Designing a minibinder against a Microvirga gamma-glutamylcyclotransferase

The target is a gamma-glutamylcyclotransferase from Microvirga, or possibly one domain of it. The site is its N-terminal strand, the start of the following helix and several neighboring loops.

Target sequence: MTFSVQARDEAALQASLDAALTARPDGTGDVWLFVYGVLAADPPFAYQDRAKATLPGFRRSFCLHDTFNRGTARAPGLVLGLEPGDGCDGLAYRIAKTELREGLSAVWRQEMRFPCYEPIWREASLPDSSRTILAFEANRNGPFYRPEPDEAQTADIIAGRSGPTGTNQAYLDETIRAFRAAGVVDPYLDSVQMRTNGVKQGARAATM

Starting binder, 67 residues: MARADFKDFDAYAIIDLLSAFVESSSSSSSSDDLARLERRLRRRFPGYRFTVTRDDGGNVTLTVEEE

Predicted complex (target, then binder):
């Protein structure tokens, strides 16, 4: 059996960012970045505007194993990626043209070190307009991808896993809190969170 | 044994070592650094063959084979 994986150093990260910018369908100018996960809690980039946005054709999915931050190699956590689906409500951040290299480089260092995501350009609905946005689709061919578990299994993992950055539960809670503060609600994330509470209550009762 | 599949925790542990290597190295890193990573991987995970290469673009590729 043969297994192969590729990781990007800084030059490879910049080349990947350059490729994404070259692929822009609408030329040059400010970039709208679509955020659907924990980036909303502490964005590593300067932005000039933020709006609620709906990205059709995609959904949030706990399809990526996290061995670095919210889990370990022996007990990976689950983090979000975009997969095909009926629509995703999130946030679009406008990054000024003059801030693009610095801001997107920070995002690439966080998200594109390994081939966990593919950058994509899509149309999203904002309150007063339709905008071309940059988003990160989950890379199904990457070594961290697994089909999303059912909701009960997802909650079990999230409730029980932790890593150097904190618990997988904190990842979920921080994500929900950030989006609620911006007026964005995702019923699936709320349902998973409710199930994690049930898992923790059951475990507490069993240890009494 | 469920651990024969590289998609399990062994694959994740190997990738974690690659992550640490890439984050600490520069594009000017010597072939000695790659060989050192290969020896560390072999020591930690006996029964596998490891090859680590870096291309001109800065992509570091790790290949793992069962011996």

The binder's second strand pairs with target M1 to D9 through backbone hydrogen bonds, while its first helix lies against target F3, V5, A7 and the loops around F68, F114 and F144. All structures and changes in binding here come from computation, and none has been measured. Each step mutates the best design so far and is compared with it.

Step 1 makes I15F, R54N and E65V, and is predicted to impair binding. Binder I15, on the helix, sits among target V5, F68, F114 and F144. The phenylalanine keeps V5 and F68 and reaches T67, but loses the other two rings, so it may fit this hydrophobic patch poorly. On the binder's first strand, neutral N54 cannot replace the salt bridge from R54 to target D9. V65 rests against target T2 as the glutamate did. The starting design stays.

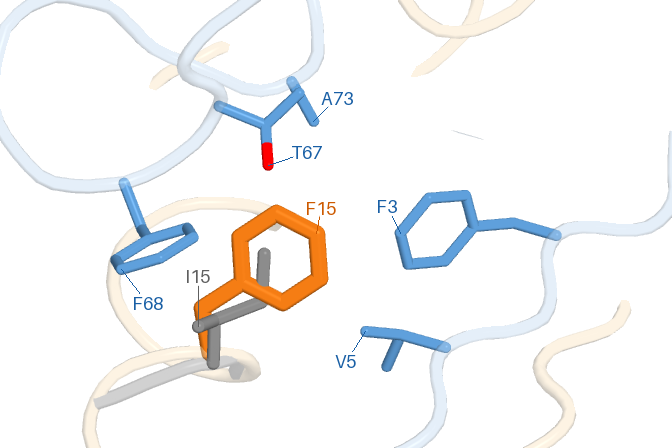
I15F near target F3, V5, T67 and F68, old binder overlaid on the new pose, with the old side chain gray, the new one orange and target residues blue. The close-ups each come from a single predicted structure, whose polar contacts are dashed; only those that persist from model to model count as bonds in the text.

Step 2 tries F9V, L18N and L62E, for a large predicted loss. No reliable pose emerges, so only the old contacts can guide us. On the helix, F9 lay against target R74 and L18 against target A7 and F114, while L62 paired with target V5 from the second strand. Putting polar or charged groups in place of both leucines plausibly disrupts a hydrophobic interface.

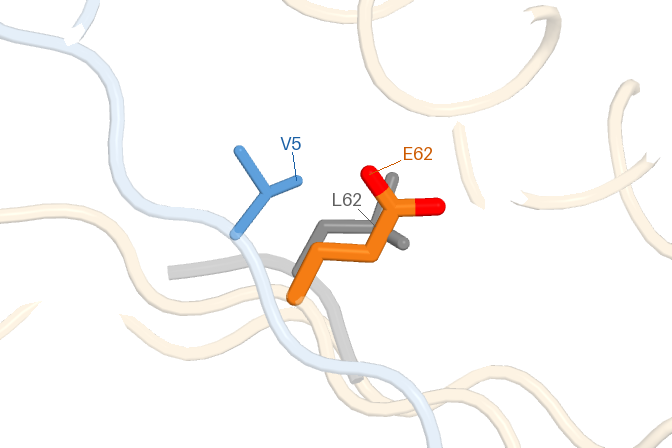
L62E beside target V5, with the variant overlaid on the earlier design's pose.

Step 3 makes F9P and D16H, and predicted affinity is higher. Binder D16 only grazed target F68, whereas the histidine hydrogen bonds to target T67, including its backbone, and packs against T67 and F68. A ring with polar nitrogens suits a spot offering both hydrogen bonds and an aromatic surface. P9 makes less contact with target R74 than the phenylalanine did, though proline often sits well at the start of a helix. The histidine looks like the likelier contributor, but neither is tested alone. Both are carried forward.

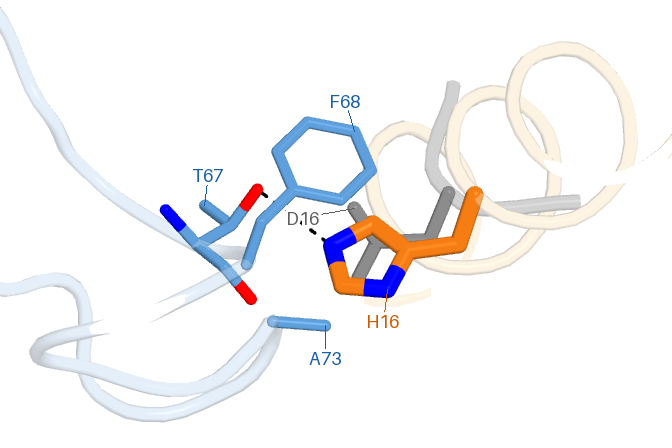
D16H with target T67, F68 and A73.

Step 4, with R3Y, A13L and V64Y, scores below the best design so far. Binder R3, in the N-terminal loop, donates a hydrogen bond to the backbone of target R140. Tyrosine gives that up and lies against target S4 and P143 instead. L13 finds no lasting contact, and Y64 keeps the valine's strand pairing and packing with target F3. Binder A11 also loses touch with that F3, so the extra bulk seems to buy little.

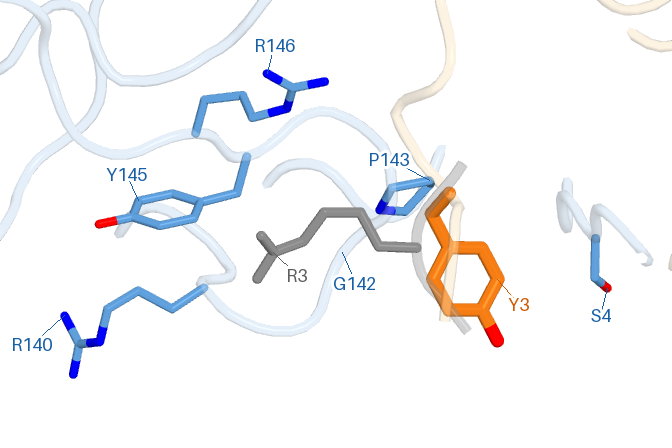
R3Y with target S4, R140, P143 and R146.

Step 5 combines V22I, R54L and L62E, and is predicted to impair binding severely. Again the complex cannot be modelled with confidence. Binder V22 sat against target A7, R8, D9 and R113, and R54L removes the charge that paired with target D9. L62E is shared with step 2, which makes a carboxylate beside hydrophobic target V5 the natural suspect, though it has company both times.

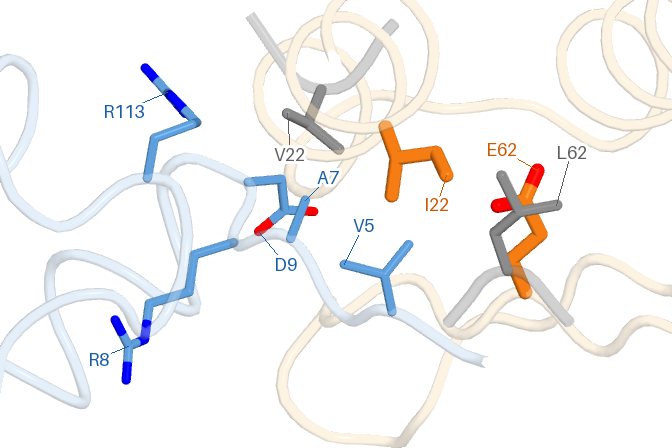
V22I and L62E near target V5, A7, D9 and R113, with the variant overlaid on the earlier design's pose.

Step 6 makes R3K, F6A and E23R, and predicted binding is about unchanged. Lysine keeps the hydrogen bond to the backbone of target R140 and adds contact with N141. In the same binder loop, A6 gives up the phenylalanine's packing on target P143, F144 and R146. On the helix, R23 still touches target R113 but brings a like charge close to it. These apparent costs are either small or offset, and the mutations are not kept.

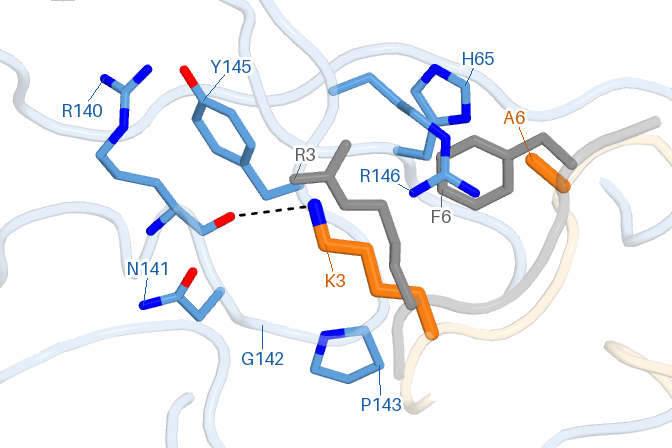
R3K and F6A with target H65, R140, N141, P143 and R146.

Step 7 introduces Y12Q, L18R and L62V, and predicted affinity is much lower. Binder Y12 spread its ring across target T67, A73, P76 and F144, while glutamine holds no steady contact. R18 trades packing on target A7 for a hydrogen bond to N69. The shorter V62 still pairs with the backbone of target V5 but no longer packs against it. The whole binder shifts, probably because several hydrophobic supports go at once.

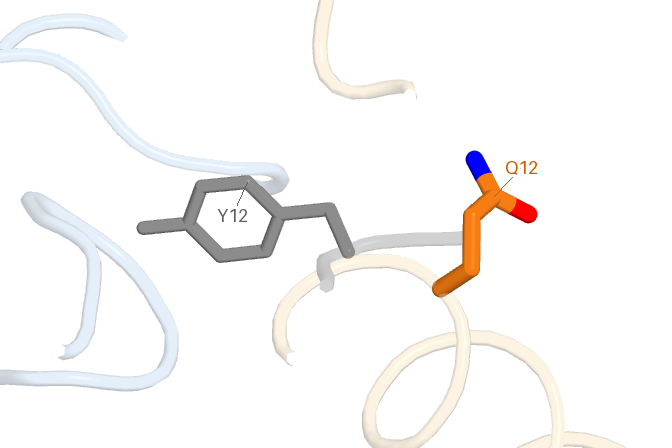
Y12Q, with the old binder overlaid on the new pose and no target residue near enough to draw.

Step 8 pairs G58K with L62M and scores far below the best design so far. Binder G58, at the start of the second strand, makes a backbone hydrogen bond with target D9. Lysine loses it and lies against target A12 and A15, and binder G57 loses its own backbone bond to target A12. Glycine may allow a close approach or a backbone shape that other residues cannot. M62 keeps both pairing and packing with target V5, so suspicion falls mainly on the lysine.

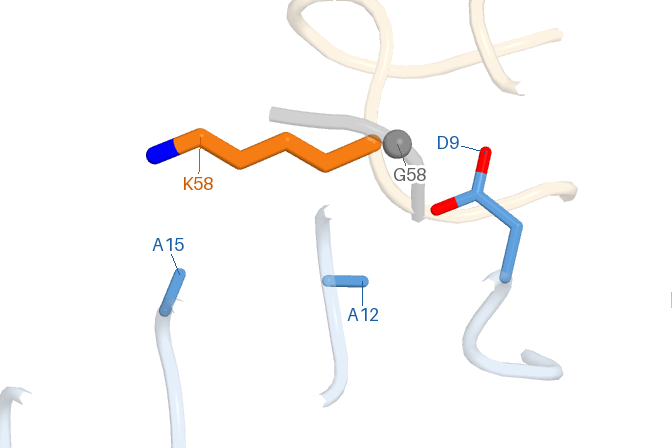
G58K with target D9, A12 and A15.

Step 9 brings A2G, A4P and E66D, for a predicted gain. Binder A2 only brushed the target, but glycine forms a backbone hydrogen bond with target S4. P4 keeps the alanine's backbone bond to target R146 and adds packing against target F3 and P143. A flexible glycine and a rigid proline may together shape the loop to fit here. At the far end of the second strand, D66 keeps the hydrogen bonds to target M1 and now packs against it too. Binder Y12 also gains a bond to the backbone of target P143. The credit cannot be divided, and all three mutations are carried forward.

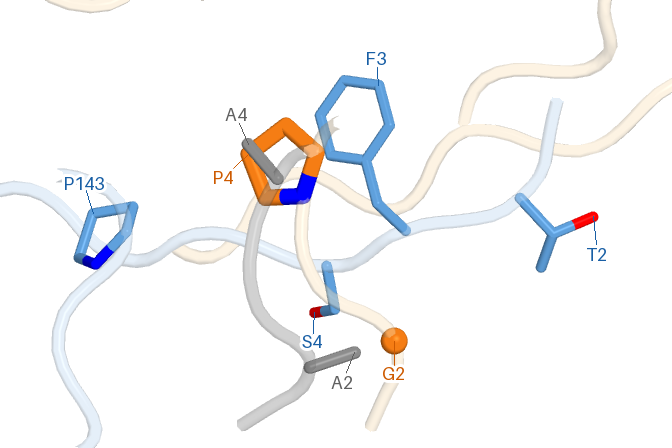
A4P and A2G with target T2, F3, S4 and P143.

Step 10 makes R3K and A11S, with no real change in predicted affinity. Binder R3 now bonds to the backbones of target R140 and Y145. Lysine keeps both and adds G142, presumably because its amine serves backbone carbonyls as well as arginine does. S11 is small enough to rest against target F3 just as alanine did. The step 9 design stays.

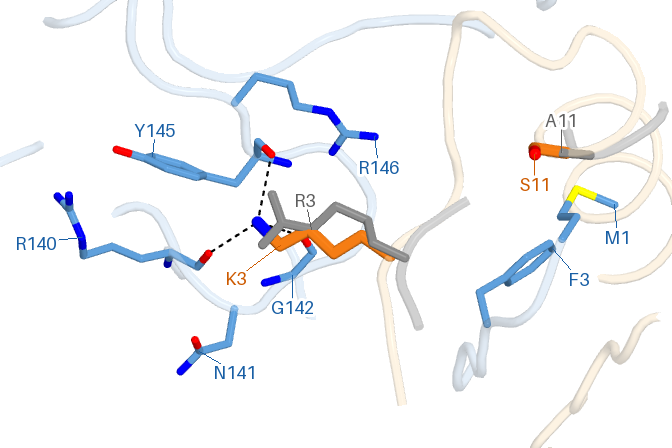
R3K and A11S with target F3, R140, G142 and Y145.

Step 11 tries R3M, I15G and V64I, and the predicted loss is large. Methionine has no side-chain donor, and it leaves the target's R140 loop for F3. G15 abandons the isoleucine's packing on target F3, V5 and F114, and glycine also tends to destabilize helices. I64 keeps its backbone pairing with target F3 but loses the packing. The binder's G2 bond to target S4 goes as well, so the damage looks widespread.

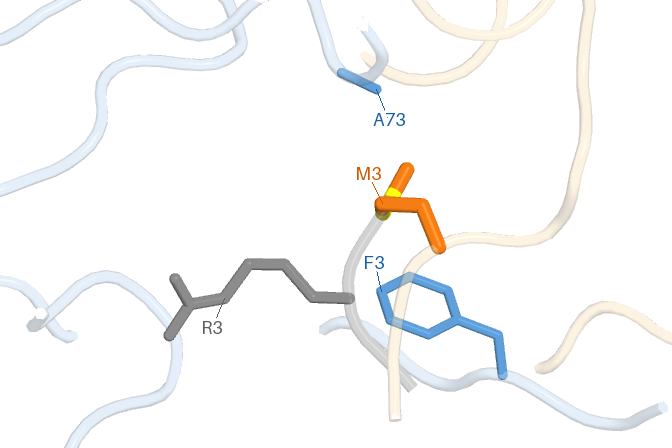
R3M with target F3 and A73, old binder overlaid on the new pose.

Step 12, with R3Q, L18W and G58I, is predicted to weaken binding sharply. Glutamine touches target P143 but loses the backbone bonds to R140 and Y145, suggesting that polarity alone is not enough at binder position 3. W18 keeps target A7 and adds V5, yet binder Y12 loses its contacts with target P143 and F144. I58, like the earlier lysine, forfeits the backbone bond to target D9.

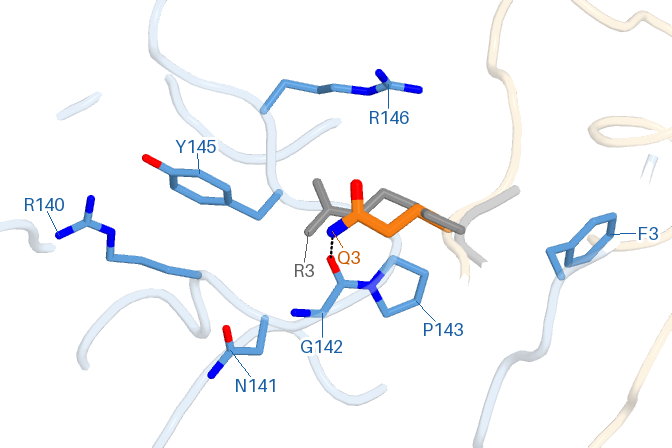
R3Q with target R140, P143, Y145 and R146.

Step 13 makes R3K and S19D, and scores about level with the best design so far. Lysine again holds the backbone of the target's R140 loop. On the helix, D19 touches target F68 and F114 as serine did. Binder E23 loses contact with target R113, but the new charge appears tolerated. Neither mutation is adopted.

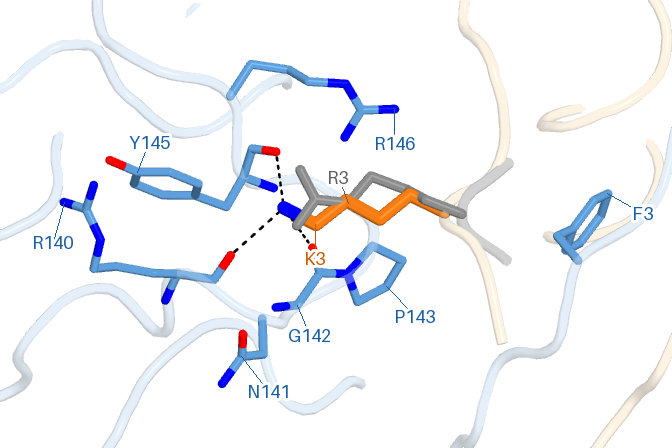
R3K with target R140, N141, G142, Y145 and R146.

Step 14 combines R3K with F6P, leaving predicted binding essentially the same. K3 retains the bonds to target R140 and Y145. P6 keeps the phenylalanine's contacts with target H65 and R146 but loses P76, which binder Y12 picks up. Together with step 6, this suggests that binder position 6 does not need an aromatic ring.

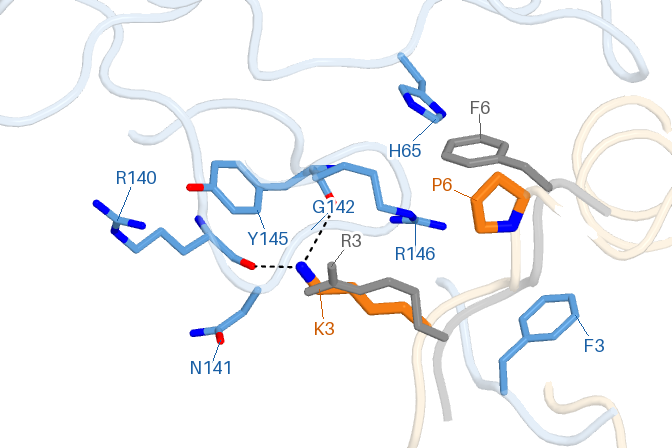
R3K and F6P with target H65, R140, Y145 and R146.

Step 15 puts R3K, A11S and S19D together, and predicted affinity holds steady. The contacts repeat those seen before, with K3 on the target's R140 loop, S11 against target F3 and D19 against target F68 and F114. Combining these tolerated mutations uncovers no hidden benefit, and they are set aside.

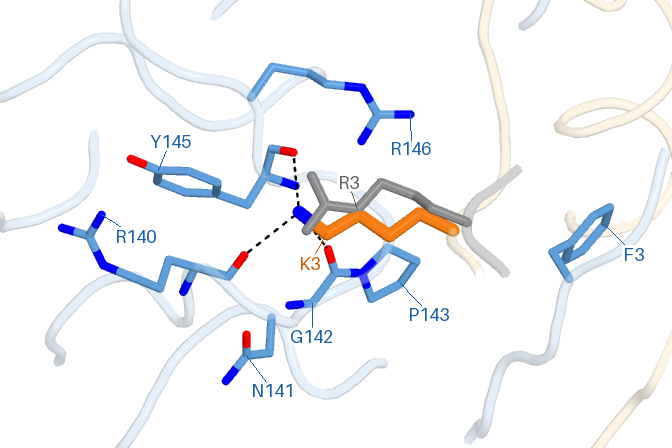
R3K with target R140, G142, P143 and Y145.

Step 16 makes A11L, E23Y and G58R, and predicted affinity falls steeply. On the helix, L11 still touches target F3 and Y23 still touches target R113. R58 loses the backbone bond to target D9 and only skims A12 and A15, echoing the other replacements of this glycine. The binder's N-terminal loop also loses bonds to target S4 and Y145, perhaps because leucine crowds the area around target F3.

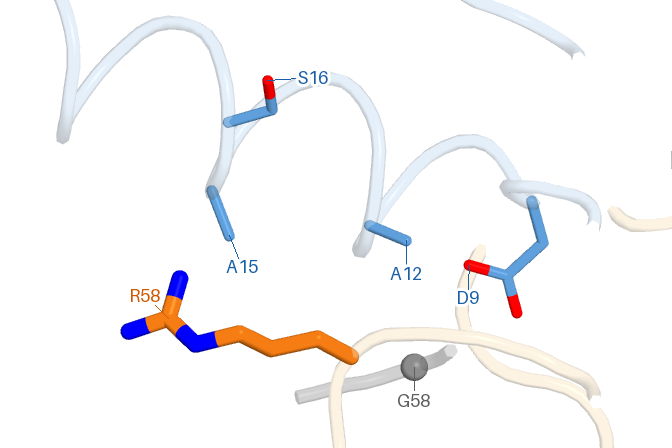
G58R with target D9, A12, A15 and S16.

The best design overall is the one from step 9, carrying A2G, A4P, F9P, D16H and E66D. It is modelled with a confident interface and is predicted to bind much better than the start.

Final sequence: MGRPDFKDPDAYAIIHLLSAFVESSSSSSSSDDLARLERRLRRRFPGYRFTVTRDDGGNVTLTVEDE

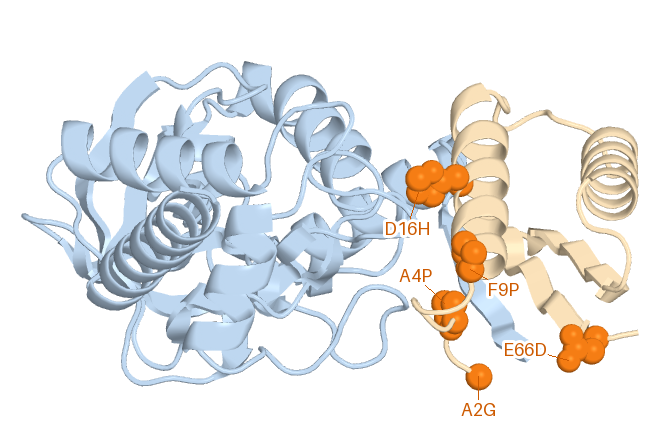
The final complex, with the target pale blue, the binder pale orange and the side chains that differ from the start as orange spheres.

For this target, the predictions favor an unbroken strand pairing, with binder G58, V60, L62, V64 and D66 running along target D9, A7, V5, F3 and M1. Keep glycine at binder position 58, leucine at 62 and the R54 salt bridge to target D9. On the helix, they favor aromatic Y12 against the target's loops, aliphatic I15 and L18 against its strand, a small residue at 11 and histidine at 16 for target T67 and F68, along with proline at 9. In the N-terminal loop, they favor G2 and P4 around an arginine or lysine that can bond to the backbone of the target's R140 loop. Binder positions 6 and 19 appear more forgiving.

The changes to avoid are a bulky side chain at binder position 58, glutamate at 62, an uncharged residue at 3 or 54, and stripping hydrophobic bulk from 12, 15 or 18. Each was tried only alongside other mutations, so the patterns that recur, at 3, 58 and 62, deserve the most weight.